# Substitutions in an antibody Fv against a YCII-related protein

The starting design is an antibody Fv modelled against a largely helical face of a YCII-related domain-containing protein from Boletales.

Target sequence: MSANSELSKFVVWAPDCTDEGALARRLAVRSSHLENANMLSKQGIVRTAGGVLTPDSADAAPSHRKFFGSCLIFEADSLEAVRQHVEEDVYYKTGVWDKEKLLILPILIATGLPPVVPS

Starting Fv: VH: EVQLVQSGAEVKKPGSSVKVSCKASGGSFGISLISWVRQAPGQGLEWMGVIVPINDYTNYAQKFQGRVTITADESTSTAYMELSSLRSEDTAVYYCARQVFDLDTDDDLTYWGQGTLVTVSS VL: NFMLTQPHSVSESPGKTVTISCTRSSGSFRIKHAQWYQQRPGSAPTTVIYDFKKRPSGVPDRFSGSIDSSSNSASLTISGLKTEDEADYYCQSFDVETLVIVFGGGTKLTVL

Binder residues carry the prefix H: (heavy) or L: (light), and unprefixed residues belong to the target. Numbering runs sequentially along each chain. Every structure here, and every gain, loss or lack of change in binding, is computed rather than measured.

The heavy chain gathers H:I31, H:L33, H:V52 and H:F101 around a hydrophobic strip formed by L23, A24, L27 and A28. CDR-H3 also hydrogen-bonds to R30, while CDR-L3 lies across A24, R25, A28 and V29 and reaches T94. Each variant is built on the running best and compared with it.

## The hydrophobic strip and CDR-H3

H:L33F replaces a CDR-H1 leucine that rests on A24, L27 and A28. Computed binding goes up sharply, and this variant becomes the running best. The phenylalanine meets the same residues, probably filling the space over the small alanines more completely. Nearby, H:D106 gains a salt bridge to R30, and H:L103 takes over backbone hydrogen bonding to that arginine from H:D102 and H:T105.

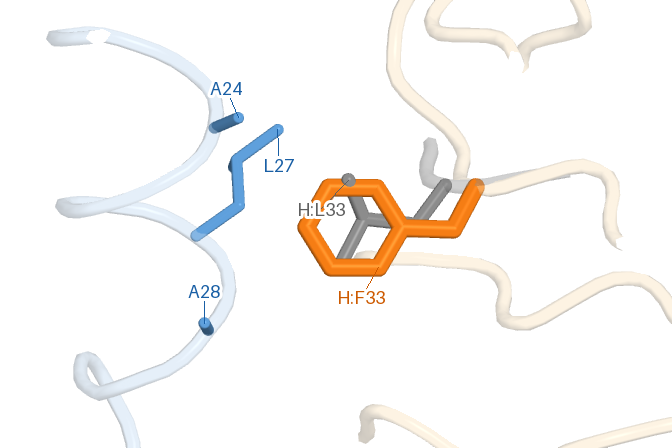
H:L33F is shown with the old side chain in gray, the new one in orange and target residues A24, L27 and A28 in blue. Dashes in these pictures mark polar contacts in a single prediction; the discussion ignores those that don't recur across predictions.

H:F101R puts arginine in place of a CDR-H3 ring lying against L27. The variant is predicted to bind more weakly. The arginine finds no lasting contact, and L:D51 loses its hydrogen bond to S31. A charged group is presumably a poor partner for the target's leucine.

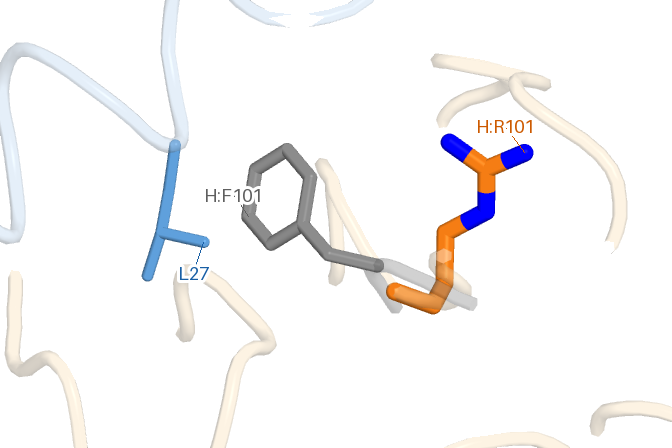
H:F101R is shown beside L27.

H:D106E lengthens the aspartate that pairs with R30 and touches L34. The substitution is predicted to be harmless, but offers no gain and is not kept. The glutamate lies against both residues without the salt bridge, which suggests that this ion pair contributes little.

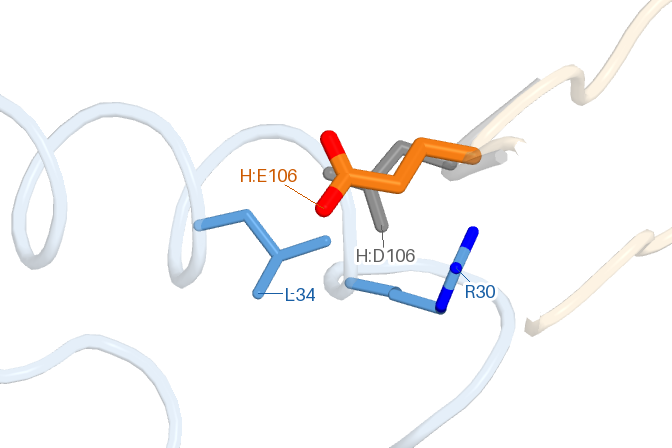
H:D106E is shown with R30 and L34.

H:F101M exchanges the ring on L27 for a flexible, nonpolar side chain. Computed binding goes down steeply. Methionine still reaches L27, but H:D106 loses its contacts with R30 and L34. Hydrophobicity alone seems insufficient here, and the rigid ring may also support the shape of the loop.

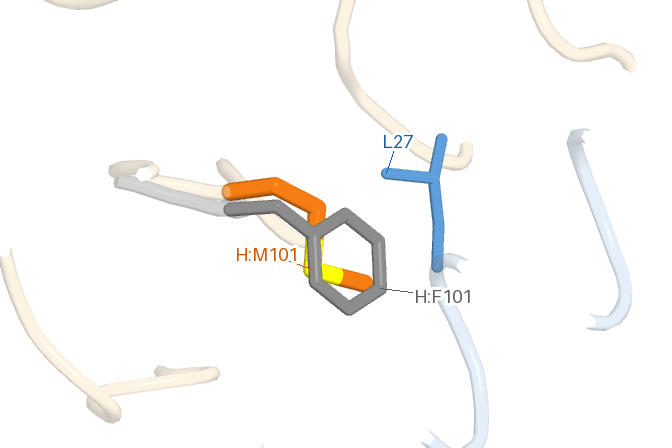
H:F101M is shown beside L27.

H:F33M makes the same exchange at the ring covering A24, L27 and A28. This variant is expected to be a much weaker binder. It cannot be placed reliably on the target, so its contacts are unknown. Since phenylalanine also outperforms leucine, the site appears to favor a broad, flat side chain.

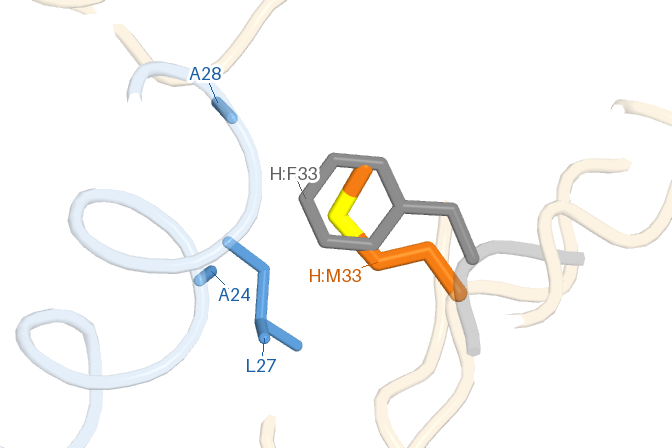
H:F33M is shown with A24, L27 and A28.

## CDR-L3 along the helix

L:F94I substitutes a branched aliphatic residue for the ring touching A28. Computed binding is essentially unchanged, and the running best keeps phenylalanine. The isoleucine only grazes A28, so close packing here seems less important than at H:F33.

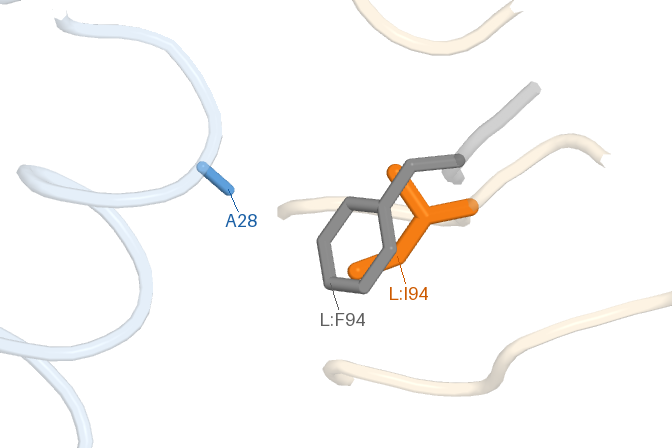
L:F94I is shown beside A28.

L:V96K introduces lysine where valine nestles among R25, V29 and T94. The substitution is predicted to be very harmful. No dependable model of the complex emerges, leaving no contacts to explain the loss. A long, positive side chain might crowd this site or be repelled by R25.

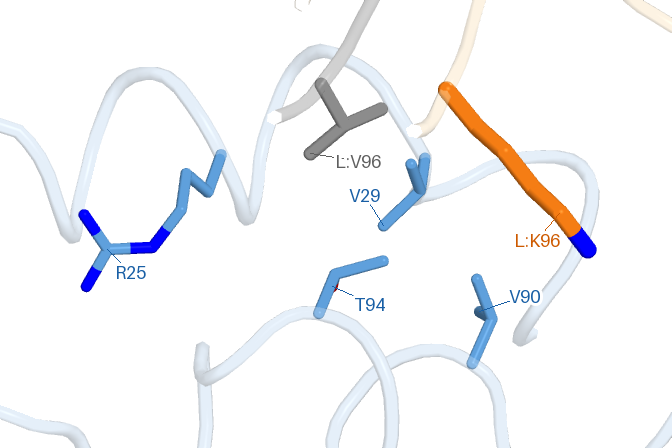
L:V96K is shown with R25, V29, V90 and T94.

L:L99E places an acid where leucine contacts A24 and R25. The variant is predicted to bind more tightly and becomes the running best. The glutamate sits against G21 and forms a salt bridge with R25, an attraction that plausibly outweighs the like charge of nearby D19. H:I54 also gains a contact with the target's H64.

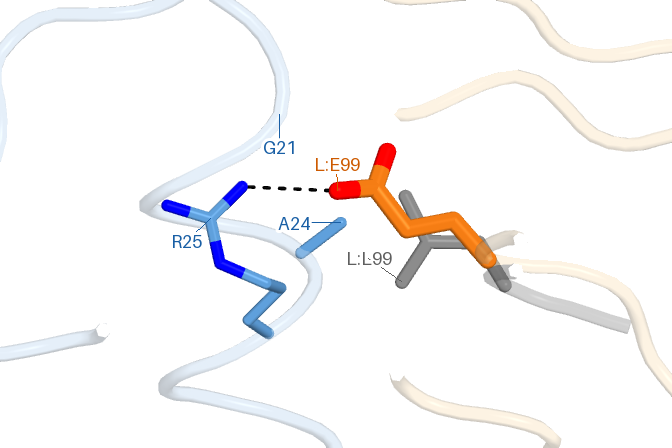
L:L99E is shown with G21, A24 and R25.

## The R30 and F67 patch

H:L103G removes a side chain that leans on R30 and F67, at a position whose backbone hydrogen-bonds to R30. This is expected to hurt binding badly. Glycine keeps only a faint contact with R30, and new contacts elsewhere, including a hydrogen bond from H:D108 to S31, do not compensate. The leucine probably anchors CDR-H3, which glycine may also make more flexible.

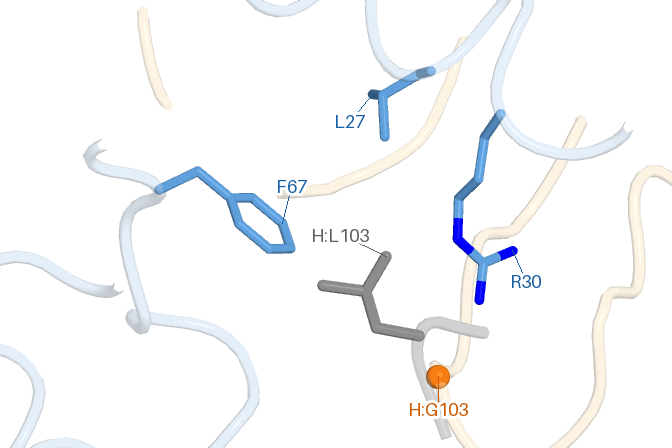
H:L103G is shown with L27, R30 and F67.

## Where the chains meet around A24

H:F33I + H:D107R + L:E99F alters the ring over A24, L27 and A28, an aspartate with no stable target contact, and the glutamate paired with R25. Computed binding goes down. H:I33 retains L27 and A28 but misses A24, H:R107 finds no partner, and L:F99 rests on A24 and A28 with no salt bridge. Thinner coverage of the strip is a plausible cause, although the three effects cannot be separated.

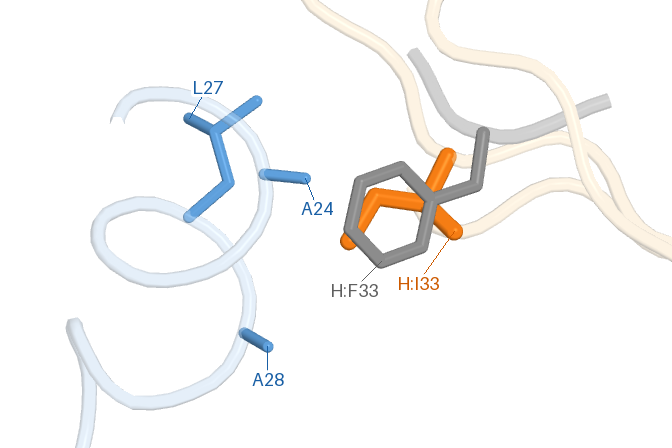
H:F33I is shown with A24, L27 and A28.

H:V52L + L:K32A + L:E99L enlarges a valine that just brushes L23 and A24, trims a lysine that skims S32, and returns the R25-paired glutamate to leucine. The combination is expected to be a much stronger binder and is carried forward as the running best. H:L52 now packs against L23, A24 and L27, L:A32 has no persistent contact, and L:L99 again meets A24 and R25. Backbone hydrogen bonding to R30 shifts back to H:D102 and H:T105, and L:I31 reaches V90.

Fuller burial of the strip is an attractive explanation, especially as glutamate was earlier preferred to L:L99 when compared alone. However, no variant isolates H:V52L or L:K32A, so the gain belongs to the set.

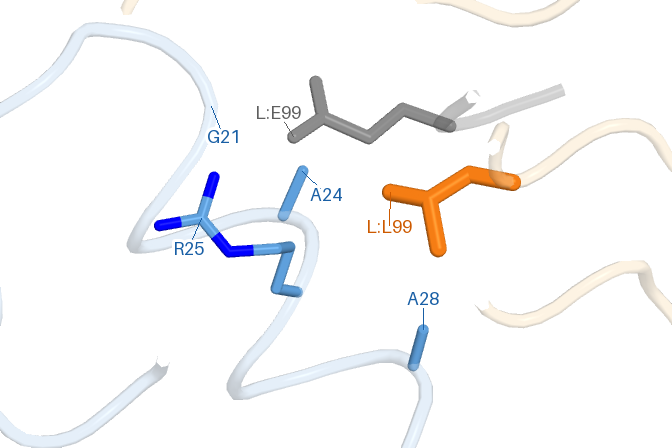
L:E99L is shown with G21, A24, R25 and A28.

L:L99W brings a bulky indole to the leucine's place on A24 and R25. Predicted binding holds about level, and leucine stays. Tryptophan gives up A24 while spreading over R25, A28, V29 and T94. The position appears accommodating, and a wider footprint need not mean a better fit.

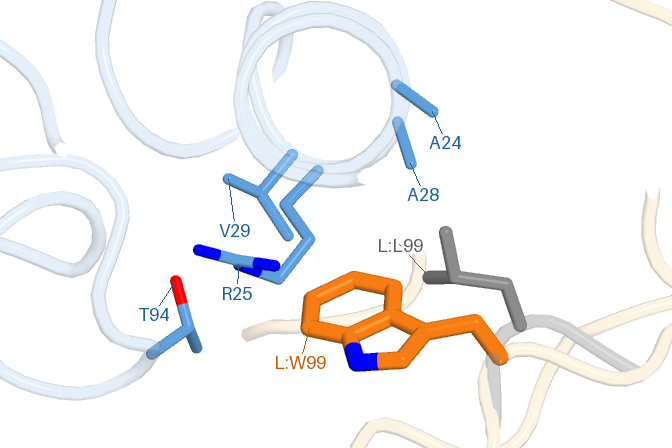
L:L99W is shown with A24, R25, A28, V29 and T94.

## CDR-L1 and its neighboring loops

H:Q99M + L:R30G + L:A34V changes three residues, of which only L:R30 steadily engages the target, through a backbone hydrogen bond to S32. The variant is predicted to bind more weakly. Glycine preserves that bond, the other two positions remain out of contact, and H:D108 even gains a salt bridge to the target's R30. The contacts do not account for the decline.

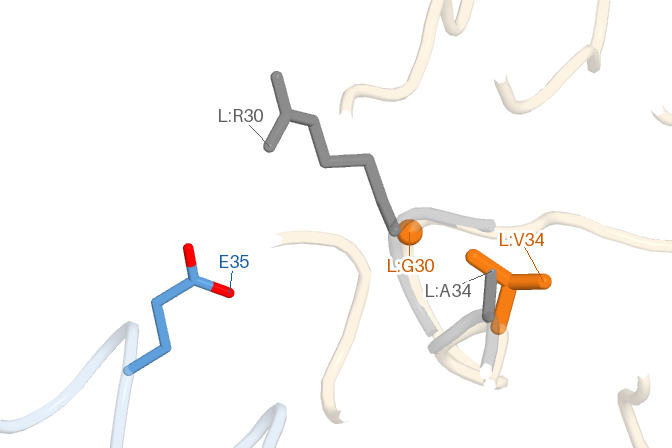
L:R30G + L:A34V is shown with E35.

L:H33S shortens a histidine that hydrogen-bonds to S31 and E35 and lies against S31 and S32. The substitution is expected to hurt. Serine scarcely reaches S31, while L:I31, L:D51 and L:F52 lose their contacts with V90, S31 and E35, respectively. Histidine likely supplies both the reach and the polarity to seat the light chain on this patch.

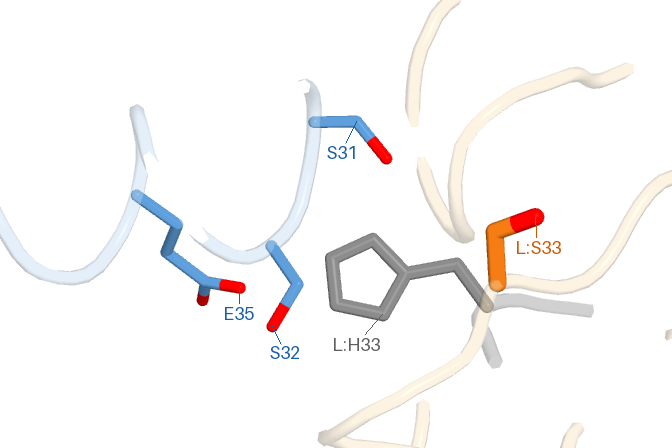
L:H33S is shown with S31, S32 and E35.

H:F101R + L:I31L + L:F94I replaces the ring on L27, the isoleucine on V90 and the ring that now spans A28 and V29. Computed binding goes down markedly. H:R101 touches L27 and hydrogen-bonds to its backbone, L:L31 keeps V90, and L:I94 makes only slight contact with A28. Meanwhile, H:I31 leaves L27 and H:D102 loses its bond to R30. The result is consistent with H:F101R alone, though the light-chain substitutions may add to the cost.

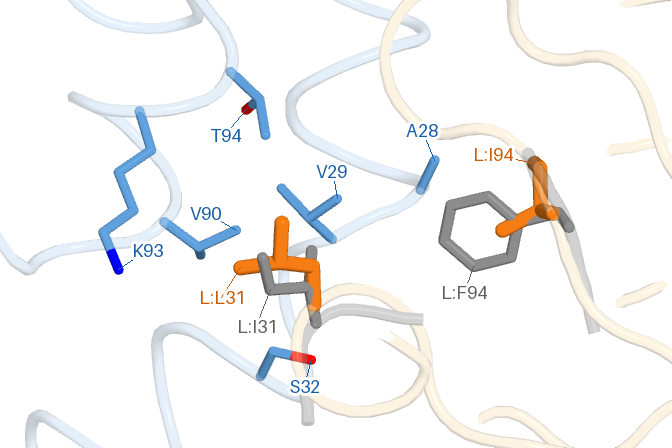
L:I31L + L:F94I is shown with A28, V29, S32, V90, K93 and T94.

H:D102E extends an aspartate whose backbone hydrogen-bonds to R30. The predicted effect is neutral, leaving the running best in place. Glutamate maintains the bond, presumably because a main-chain interaction depends little on side-chain length.

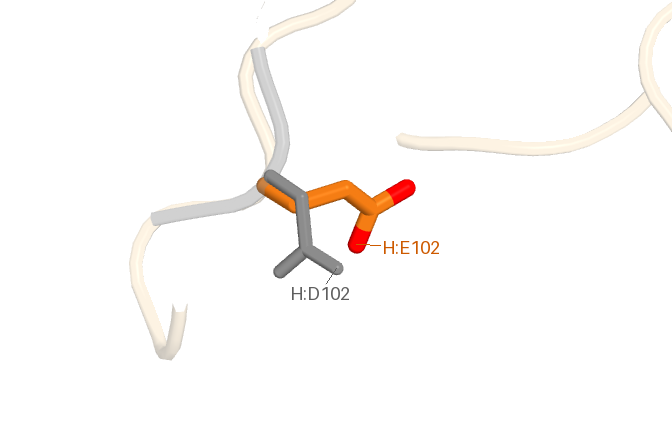
H:D102E is shown with no target residue near enough to be drawn.

## The interface as a whole

The best design overall differs from the start by H:L33F + H:V52L + L:K32A and is predicted to bind far more tightly, with a confidently modelled interface.

Final Fv: VH: EVQLVQSGAEVKKPGSSVKVSCKASGGSFGISFISWVRQAPGQGLEWMGVILPINDYTNYAQKFQGRVTITADESTSTAYMELSSLRSEDTAVYYCARQVFDLDTDDDLTYWGQGTLVTVSS VL: NFMLTQPHSVSESPGKTVTISCTRSSGSFRIAHAQWYQQRPGSAPTTVIYDFKKRPSGVPDRFSGSIDSSSNSASLTISGLKTEDEADYYCQSFDVETLVIVFGGGTKLTVL

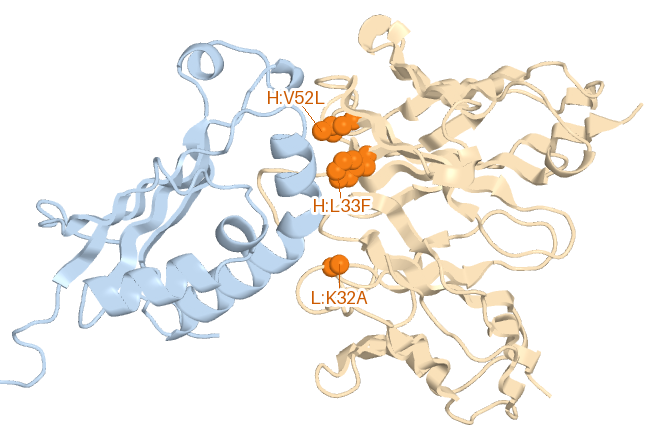
The final complex is shown with the target in pale blue, the binder in pale orange and the side chains that differ from the start as orange spheres.

The predictions favor close nonpolar coverage of L23, A24, L27 and A28, with aromatic rings at H:F33 and H:F101. Leucine at H:L52 fits this pattern, though its support comes only from a combined variant. Around that core, they favor a hydrophobic H:L103 against R30 and F67, a CDR-H3 backbone that hydrogen-bonds to R30, a compact L:V96 near T94, and a polar ring at L:H33 that reaches S31 and E35.

There is more latitude at L:L99, where tryptophan is tolerated and glutamate facing R25 is predicted to help in the one background where it is tested alone. Isoleucine by itself at L:F94, or a longer acid at H:D102 or H:D106, makes little computed difference. The predictions argue against trading the central rings for methionine, introducing positive charge at H:F101 or L:V96, and cutting back H:L103 or L:H33.